The target is a TetR family transcriptional regulator from Paenibacillus, possibly a single domain of it: MIAAGLFYAFHEREMDRKSAELAEIKNHVAAAAVSSMMSNAAFLDSFLPEASNPSSAKMKLDDRFLACFVAFSNLGQLSLQMETIDESDHEAWREIRLGFEKASKLMAGLERSEMDREIYLARINEFATVFLDGMTHMNRNTSTIPHHELNKIREAAIQFNAESFWEILSKT

The starting design is a 65-residue minibinder: MFSRENVYKLFELALEIAEEVGPDNYEEAIKELMKGYEENDRDYKILVIILQFVQLRDQLEEEEE

A model of the two together, with the target as the first chain:
């Protein structure tokens, strides 16, 4: 009786210690991921072409598409990390990840006609603008996104993800 | 807010180095530039993204040949 109680108490303390270590690792990974999202957001802010005037930047348009493809691809990977480790918001991160993966694929396809290009950029900019705005409200001390800002990004991602390639083309 | 001026500056610096050293050496040259920054520095992380861009651009140019 007493020996079994001591083994149980030891086991519970060991489980609590392992739980605390896991939480610290997850918080570190999350903060690093969000910090990296900020750097990729800065890249998008600098290079994402405007839908109505995609060739207006100093940099070659093809280079801007490629730079944005890289940033969206990284954001998809970073959102996957957050989806994996953030239990409370994993569904929001899933939608956001799918949005970034879709934007990445569309960016790779933007060598099509100028009309298709304008449509794709308009939809990408609708989603990306909400994301960029949300990142301006990030808590830099903790590298965290306020929950209400994450929800705004989630809602924009849901709208963006609901459109198919055919639906994007048909909205001309 | 985002600093577009800083991103453009780092991008132009990295591309200038890449043109100077040529296609066989630019990856190592950009990595050497990155050593001047701490890994948690925003500028370091931006340079990582720029390196990814340059590597991908070169890969695509090779595929066109």
């Amino acid at each position: 009786m007493i020996a079994a109680g001591l083994f149980y108490a030891f086991h519970e303390r060991e489980m609590d210690r392992k739980s605390a270590e896991l939480a610290e690792i997850k918080n570190h990974v999350a903060a690093a991921a969000v910090s990296s999202m900020m750097s990729n957001a800065a890249f998008l802010d600098s290079f994402l072409p405007e839908a109505s005037n995609p060739s207006s930047a100093k940099m070659k348009l093809d280079d801007r598409f490629l730079a944005c493809f890289v940033a969206f691809s990284n954001l998809g990977q970073l959102s996957l990390q957050m989806e994996t480790i953030d239990e409370s918001d994993h569904e929001a991160w899933r939608e956001i990840r799918l949005g970034f993966e879709k934007a990445s694929k569309l960016m790779a396809g933007l060598e099509r006609s100028e009309m298709d290009r304008e449509i794709y950029l308009a939809r990408i900019n609708e989603f990306a603008t909400v994301f960029l705005d949300g990142m301006t409200h990030m808590n830099r001390n903790t590298s965290t996104i306020p929950h209400h800002e994450l929800n705004k990004i989630r809602e924009a991602a849901i709208q963006f993800n609901a459109e198919s390639f055919w639906e994007i083309l048909s909205k001309t | 807010m985002f600093s577009r001026e800083n991103v453009y500056k780092l991008f132009e610096l990295a591309l200038e180095i890449a043109e100077e050293v040529g296609p066989d050496n630019y990856e190592e040259a950009i990595k050497e530039l990155m050593k001047g920054y701490e890994e948690n520095d925003r500028d370091y992380k931006i340079l990582v993204i720029i390196l990814q861009f340059v590597q991908l651009r070169d890969q695509l140019e090779e595929e066109e040949e």

The site is mostly helical. One stretch of the target, from S35 to F47, mixes small polar side chains with the hydrophobic M38, F43 and F47. Another supplies D63, L66, F69, V70 and N74, with the loop residue M59 just before it and L132 and T136 nearby. The binder meets this surface with its N-terminal loop, helix 1 and helix 3.

All structures and binding effects described here are computed, and none has been measured. Each round makes one mutation in the parent, meaning the best design so far, and compares the two.

Q: Could F to Y at position 11 give the binder a tighter predicted hold on the target?

A: No, the predicted hold is far looser. In helix 1, the binder's F11 rests against the target's F43, F47 and M59. Tyrosine keeps F47 and M59 but loses F43, while the binder's R4 picks up the target's S46. The added hydroxyl probably suits these greasy surroundings poorly, since burying a polar group without a partner is costly. The parent keeps F11.

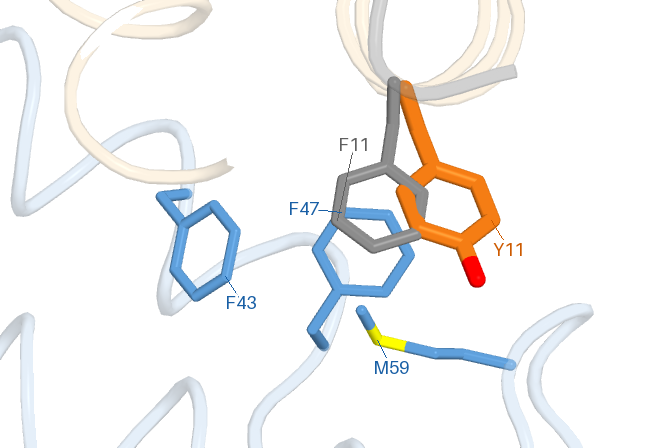
F to Y at position 11 beside the target's F43, F47 and M59, with the old side chain gray, the new one orange and target residues blue. Only one of the repeated predictions is pictured each time, with dashes for its possible hydrogen bonds; the text counts only contacts that most of the models share.

Q: Is binding predicted to be tighter or looser after F to W at position 53?

A: Much looser. The binder's F53, in helix 3, lies among the target's M59, D63, L66 and A67. With tryptophan, the complex has no reliable pose, so new contacts cannot be read. The larger double ring may simply not fit. F53 stays.

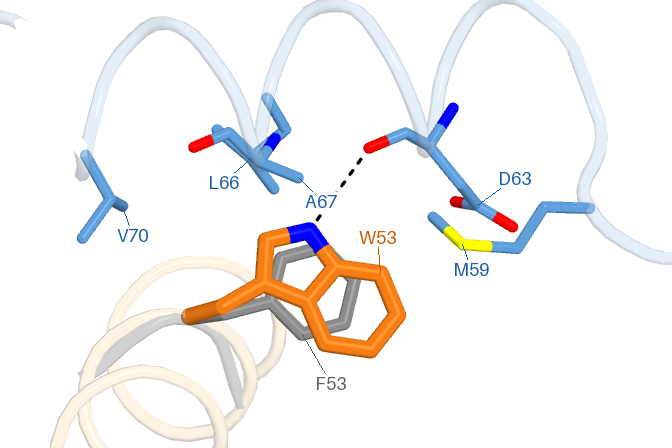
F to W at position 53, with the target's M59, D63, L66, A67 and V70.

Q: Does the variant with Q to H at position 52 gain or lose predicted affinity?

A: It loses a great deal. The binder's Q52, also in helix 3, leans on the target's V70 and hydrogen bonds to N74. Histidine only grazes them. Its shorter, stiffer side chain probably cannot place a polar group where glutamine's amide reaches. Q52 stays.

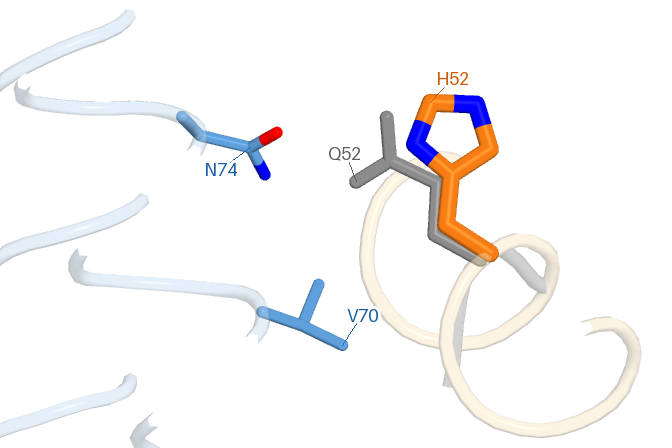
Q to H at position 52, with the target's V70 and N74.

Q: What is the expected binding outcome of F to L at position 2?

A: Probably much diminished binding. From the N-terminal loop, the binder's F2 spreads across the target's M38, A41, A42, D45, L132 and T136. Leucine holds on to M38, A41 and A42 but gives up the rest, though lost coverage alone need not explain the drop. The parent is unchanged.

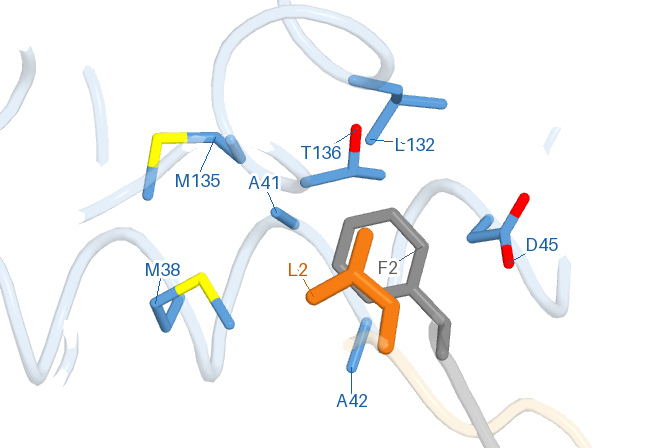
F to L at position 2, with the target's M38, A41, A42, D45, L132, M135 and T136.

Q: Could R to Y at position 57 tighten the binder's modelled hold?

A: No, the modelled hold is far looser. The binder's R57, in helix 3, lies against the target's L66, near the acidic D63. The tyrosine variant yields no trustworthy pose. A rigid, neutral ring may be a poor substitute for a flexible, positive side chain here. R57 stays.

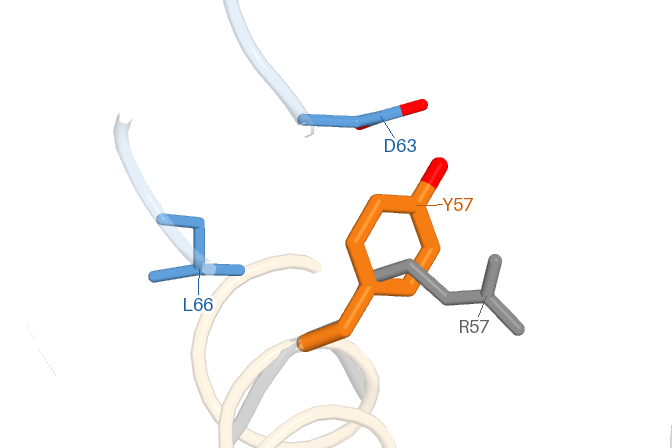
R to Y at position 57, with the target's D63 and L66.

Q: Tighter or looser predicted binding after R to E at position 42?

A: Neither, really. The binder's R42, in helix 3, just brushes the target's S39, and glutamate does the same. Elsewhere, the binder's M1 gains contact with the target's T136. Reversing the charge seems to matter little at such a peripheral position, and the mutation is not kept.

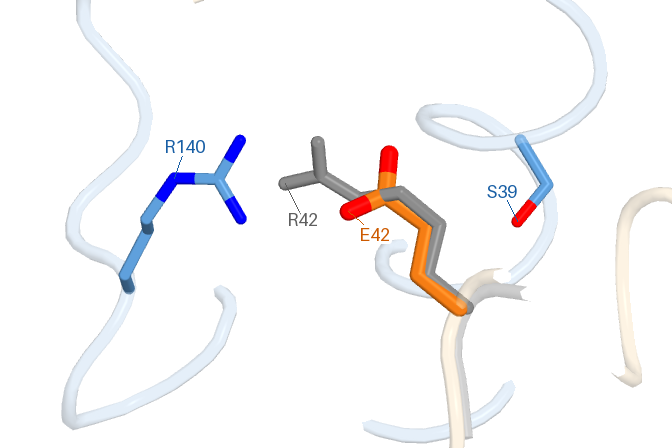
R to E at position 42, with the target's S39 and R140.

Q: Is the variant with V to I at position 7 predicted to gain or lose affinity?

A: It is predicted to lose affinity. In helix 1, the binder's V7 nestles among the target's A42, F43, S46 and F47. Isoleucine drops F43, while the binder's M1 and I46 newly reach the target's R140 and S39, respectively. The extra carbon may nudge the helix out of a snug fit. V7 stays.

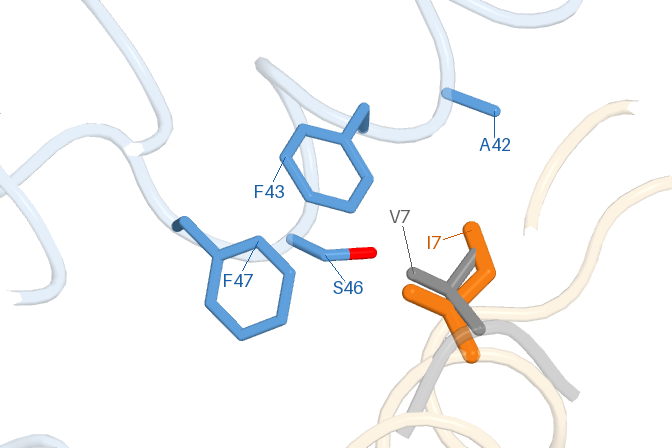
V to I at position 7, with the target's A42, F43, S46 and F47.

Q: What binding outcome is expected from V to A at position 21?

A: Probably improved binding. Neither valine nor alanine at this helix 1 position makes lasting contact with the target, so contacts do not explain the gain. Alanine favors helices more than valine does and might steady the binder's own fold. The A21 variant becomes the parent.

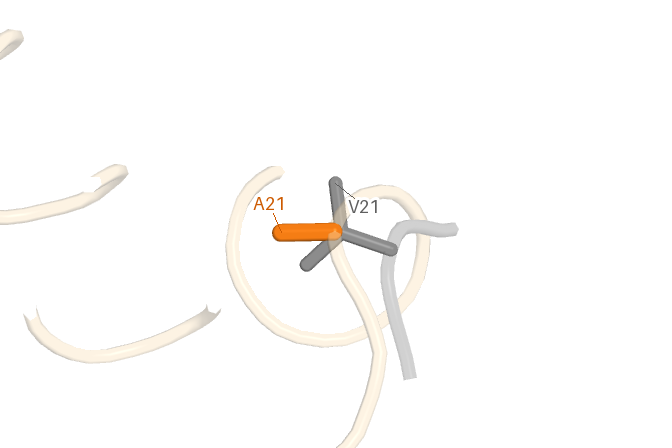
V to A at position 21, with no target residue close enough to be drawn.

Q: Could R to K at position 57 give a tighter predicted hold?

A: No, the predicted hold stays similar. In the current parent, the binder's R57 forms a salt bridge with the target's D63 as well as touching L66. Lysine does both. Set beside the tyrosine result, this suggests that a long, flexible, positive side chain is what counts. The parent retains R57.

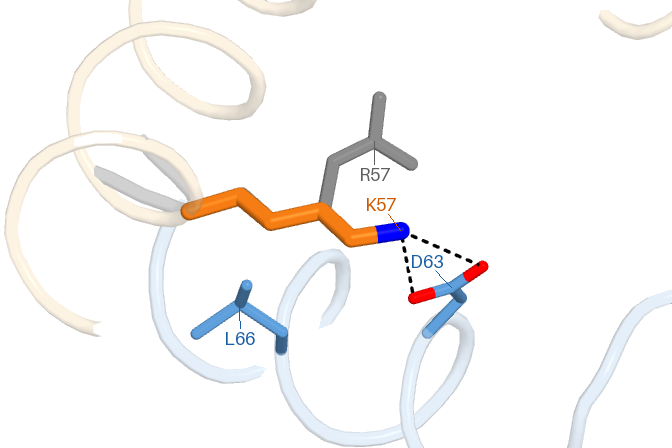
R to K at position 57, with the target's D63 and L66.

Q: Is modelled binding tighter or looser after K to R at position 45?

A: About the same. The binder's K45, in helix 3, hydrogen bonds to the target's S35. Arginine bonds to S36 instead and lies along S35 and S39. This serine-rich patch seems to accommodate either donor, with no net reward for the broader contact. K45 stays.

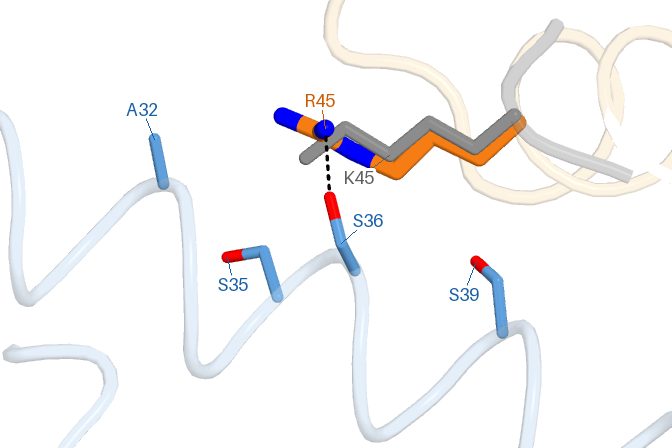
K to R at position 45, with the target's A32, S35, S36 and S39.

Q: Does L to I at position 56 raise or lower predicted affinity?

A: Neither; predicted affinity is essentially unchanged. The binder's L56, in helix 3, touches the target's L66 and F69, whereas isoleucine reaches only L66. Either hydrophobic shape apparently covers this patch well enough. The parent keeps L56.

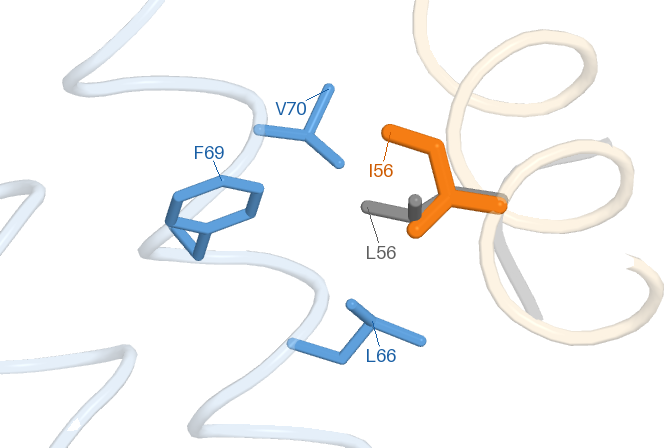
L to I at position 56, with the target's L66, F69 and V70.

Q: What is the expected effect on binding of E to D at position 12?

A: Binding probably improves. Neither acid at this helix 1 position engages the target consistently. Elsewhere, the binder's M1 gains the target's T136 and the binder's D41 hydrogen bonds to the target's S35, although the binder's R42 comes near the like-charged target R140. A small shift in pose may be responsible, but the link is uncertain. The new parent carries both D12 and A21.

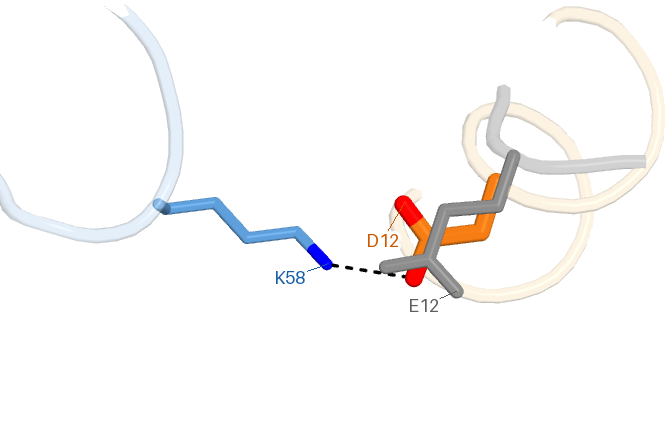
E to D at position 12, with the target's K58.

Q: Could Y to F at position 8 strengthen the predicted hold?

A: No, the predicted hold is looser. In helix 1, the binder's Y8 contacts the target's S46, F47 and K58 and hydrogen bonds to the S46 backbone. Phenylalanine keeps those neighbors but lacks the hydroxyl for that bond. The binder's M1 also loses the target's T136, and its F2 loses M38 and A41. The hydroxyl probably helps anchor this end of the binder, so Y8 stays.

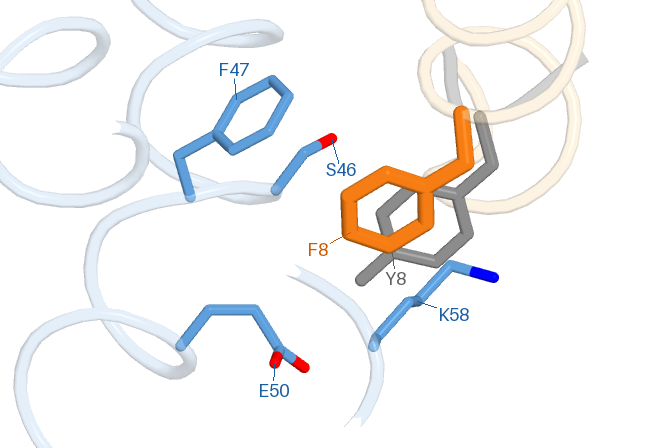
Y to F at position 8, with the target's S46, F47, E50 and K58.

Q: Tighter or looser computed binding after F to A at position 2?

A: Neither, really. The binder's broad F2 footprint shrinks to a glancing touch on the target's A42. The binder's M1 leaves the target's T136 for A41 and A42, and the bond from binder D41 to target S35 disappears. Methionine may partly fill the vacated space, but the ring is evidently not indispensable in this parent. F2 is retained.

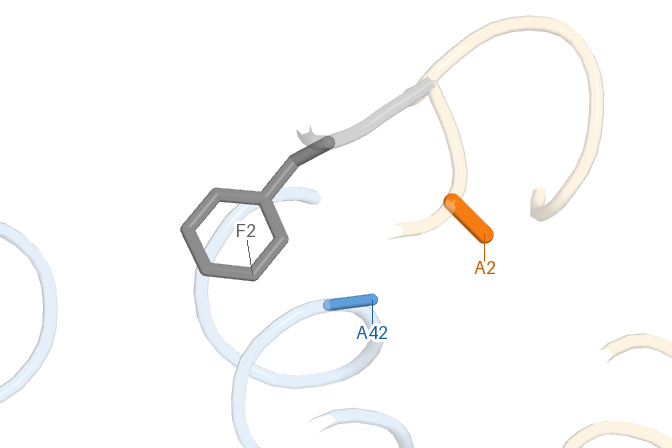
F to A at position 2, with the old binder laid onto the new pose and the target's A42 drawn.

Q: In the current parent, does F to L at position 2 gain or lose predicted affinity?

A: It loses affinity in the prediction, though less sharply than in the earlier parent. Leucine now only skims the target's A42. The binder's M1 trades the target's T136 for A41, A42 and D45, and the binder's D41 again releases the target's S35. These changes closely resemble those with alanine, so the contacts do not explain why leucine fares worse. F2 stays.

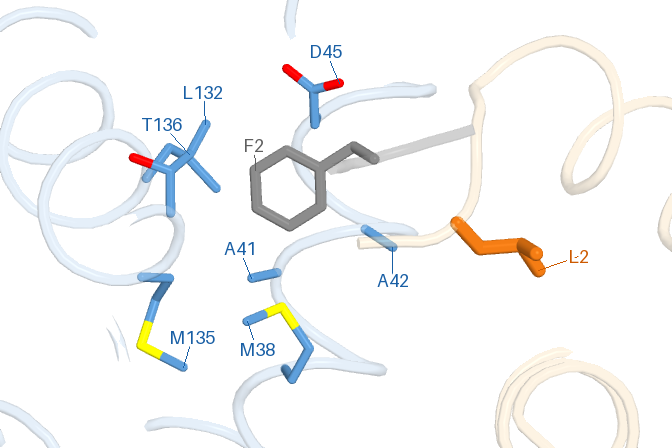
F to L at position 2, with the target's M38, A41, A42, D45, L132, M135 and T136.

Q: What is the expected binding outcome of R to Q at position 42?

A: Probably unchanged binding. The binder's R42 sits near the positive target R140. Glutamine removes that pairing, touches the target's M38, and hydrogen bonds to the side chains and backbone of S35 and S39. However, the binder's D41 loses its own bond to S35, so gains and losses may cancel. The parent stands.

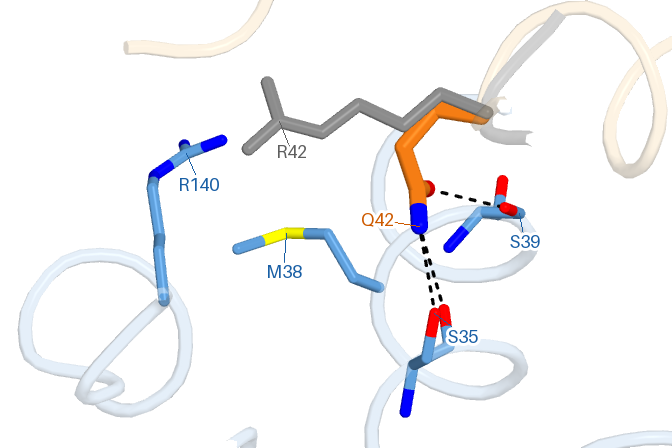
R to Q at position 42, with the target's S35, M38, S39 and R140.

The best design overall carries V to A at position 21 and E to D at position 12. It has a confidently modelled interface and is predicted to bind better than the start.

Its sequence is: MFSRENVYKLFDLALEIAEEAGPDNYEEAIKELMKGYEENDRDYKILVIILQFVQLRDQLEEEEE

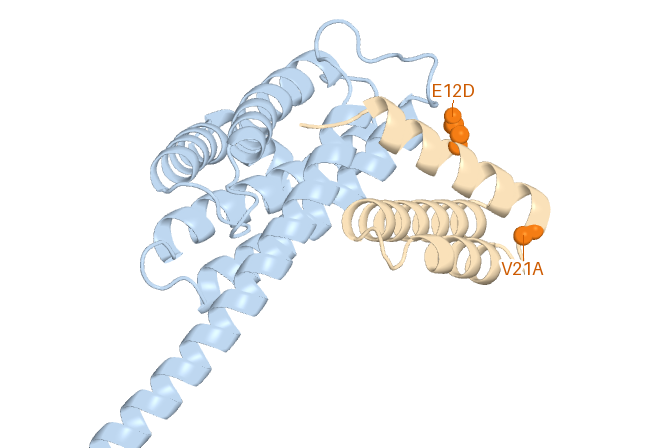
The whole final complex, with the target pale blue, the binder pale orange and the side chains that differ from the start as orange spheres.

For this target, the predictions favor a closely fitted hydrophobic center with well-placed polar groups around it. On binder helix 1, they prefer a compact V7 by the target's A42 and F47, a Y8 whose hydroxyl reaches the target's S46 backbone, and a plain phenyl ring at position 11 against the target's F47 and M59. On helix 3, they prefer Q52 for the target's N74, F53 against its L66 and A67, and arginine or lysine at position 57 for its D63. The binder's R4 pairs with the target's D45, and its I49 and I50 cover the target's F43, though these positions are untested.

Binder positions 42, 45 and 56 tolerate the alternatives tried, and position 2 accepts phenylalanine or alanine. The predictions argue against leucine at 2, isoleucine at 7, phenylalanine at 8, tyrosine at 11 or 57, histidine at 52 and tryptophan at 53. Both predicted gains come from shorter side chains outside the direct interface, so such positions deserve attention once the contacting residues fit.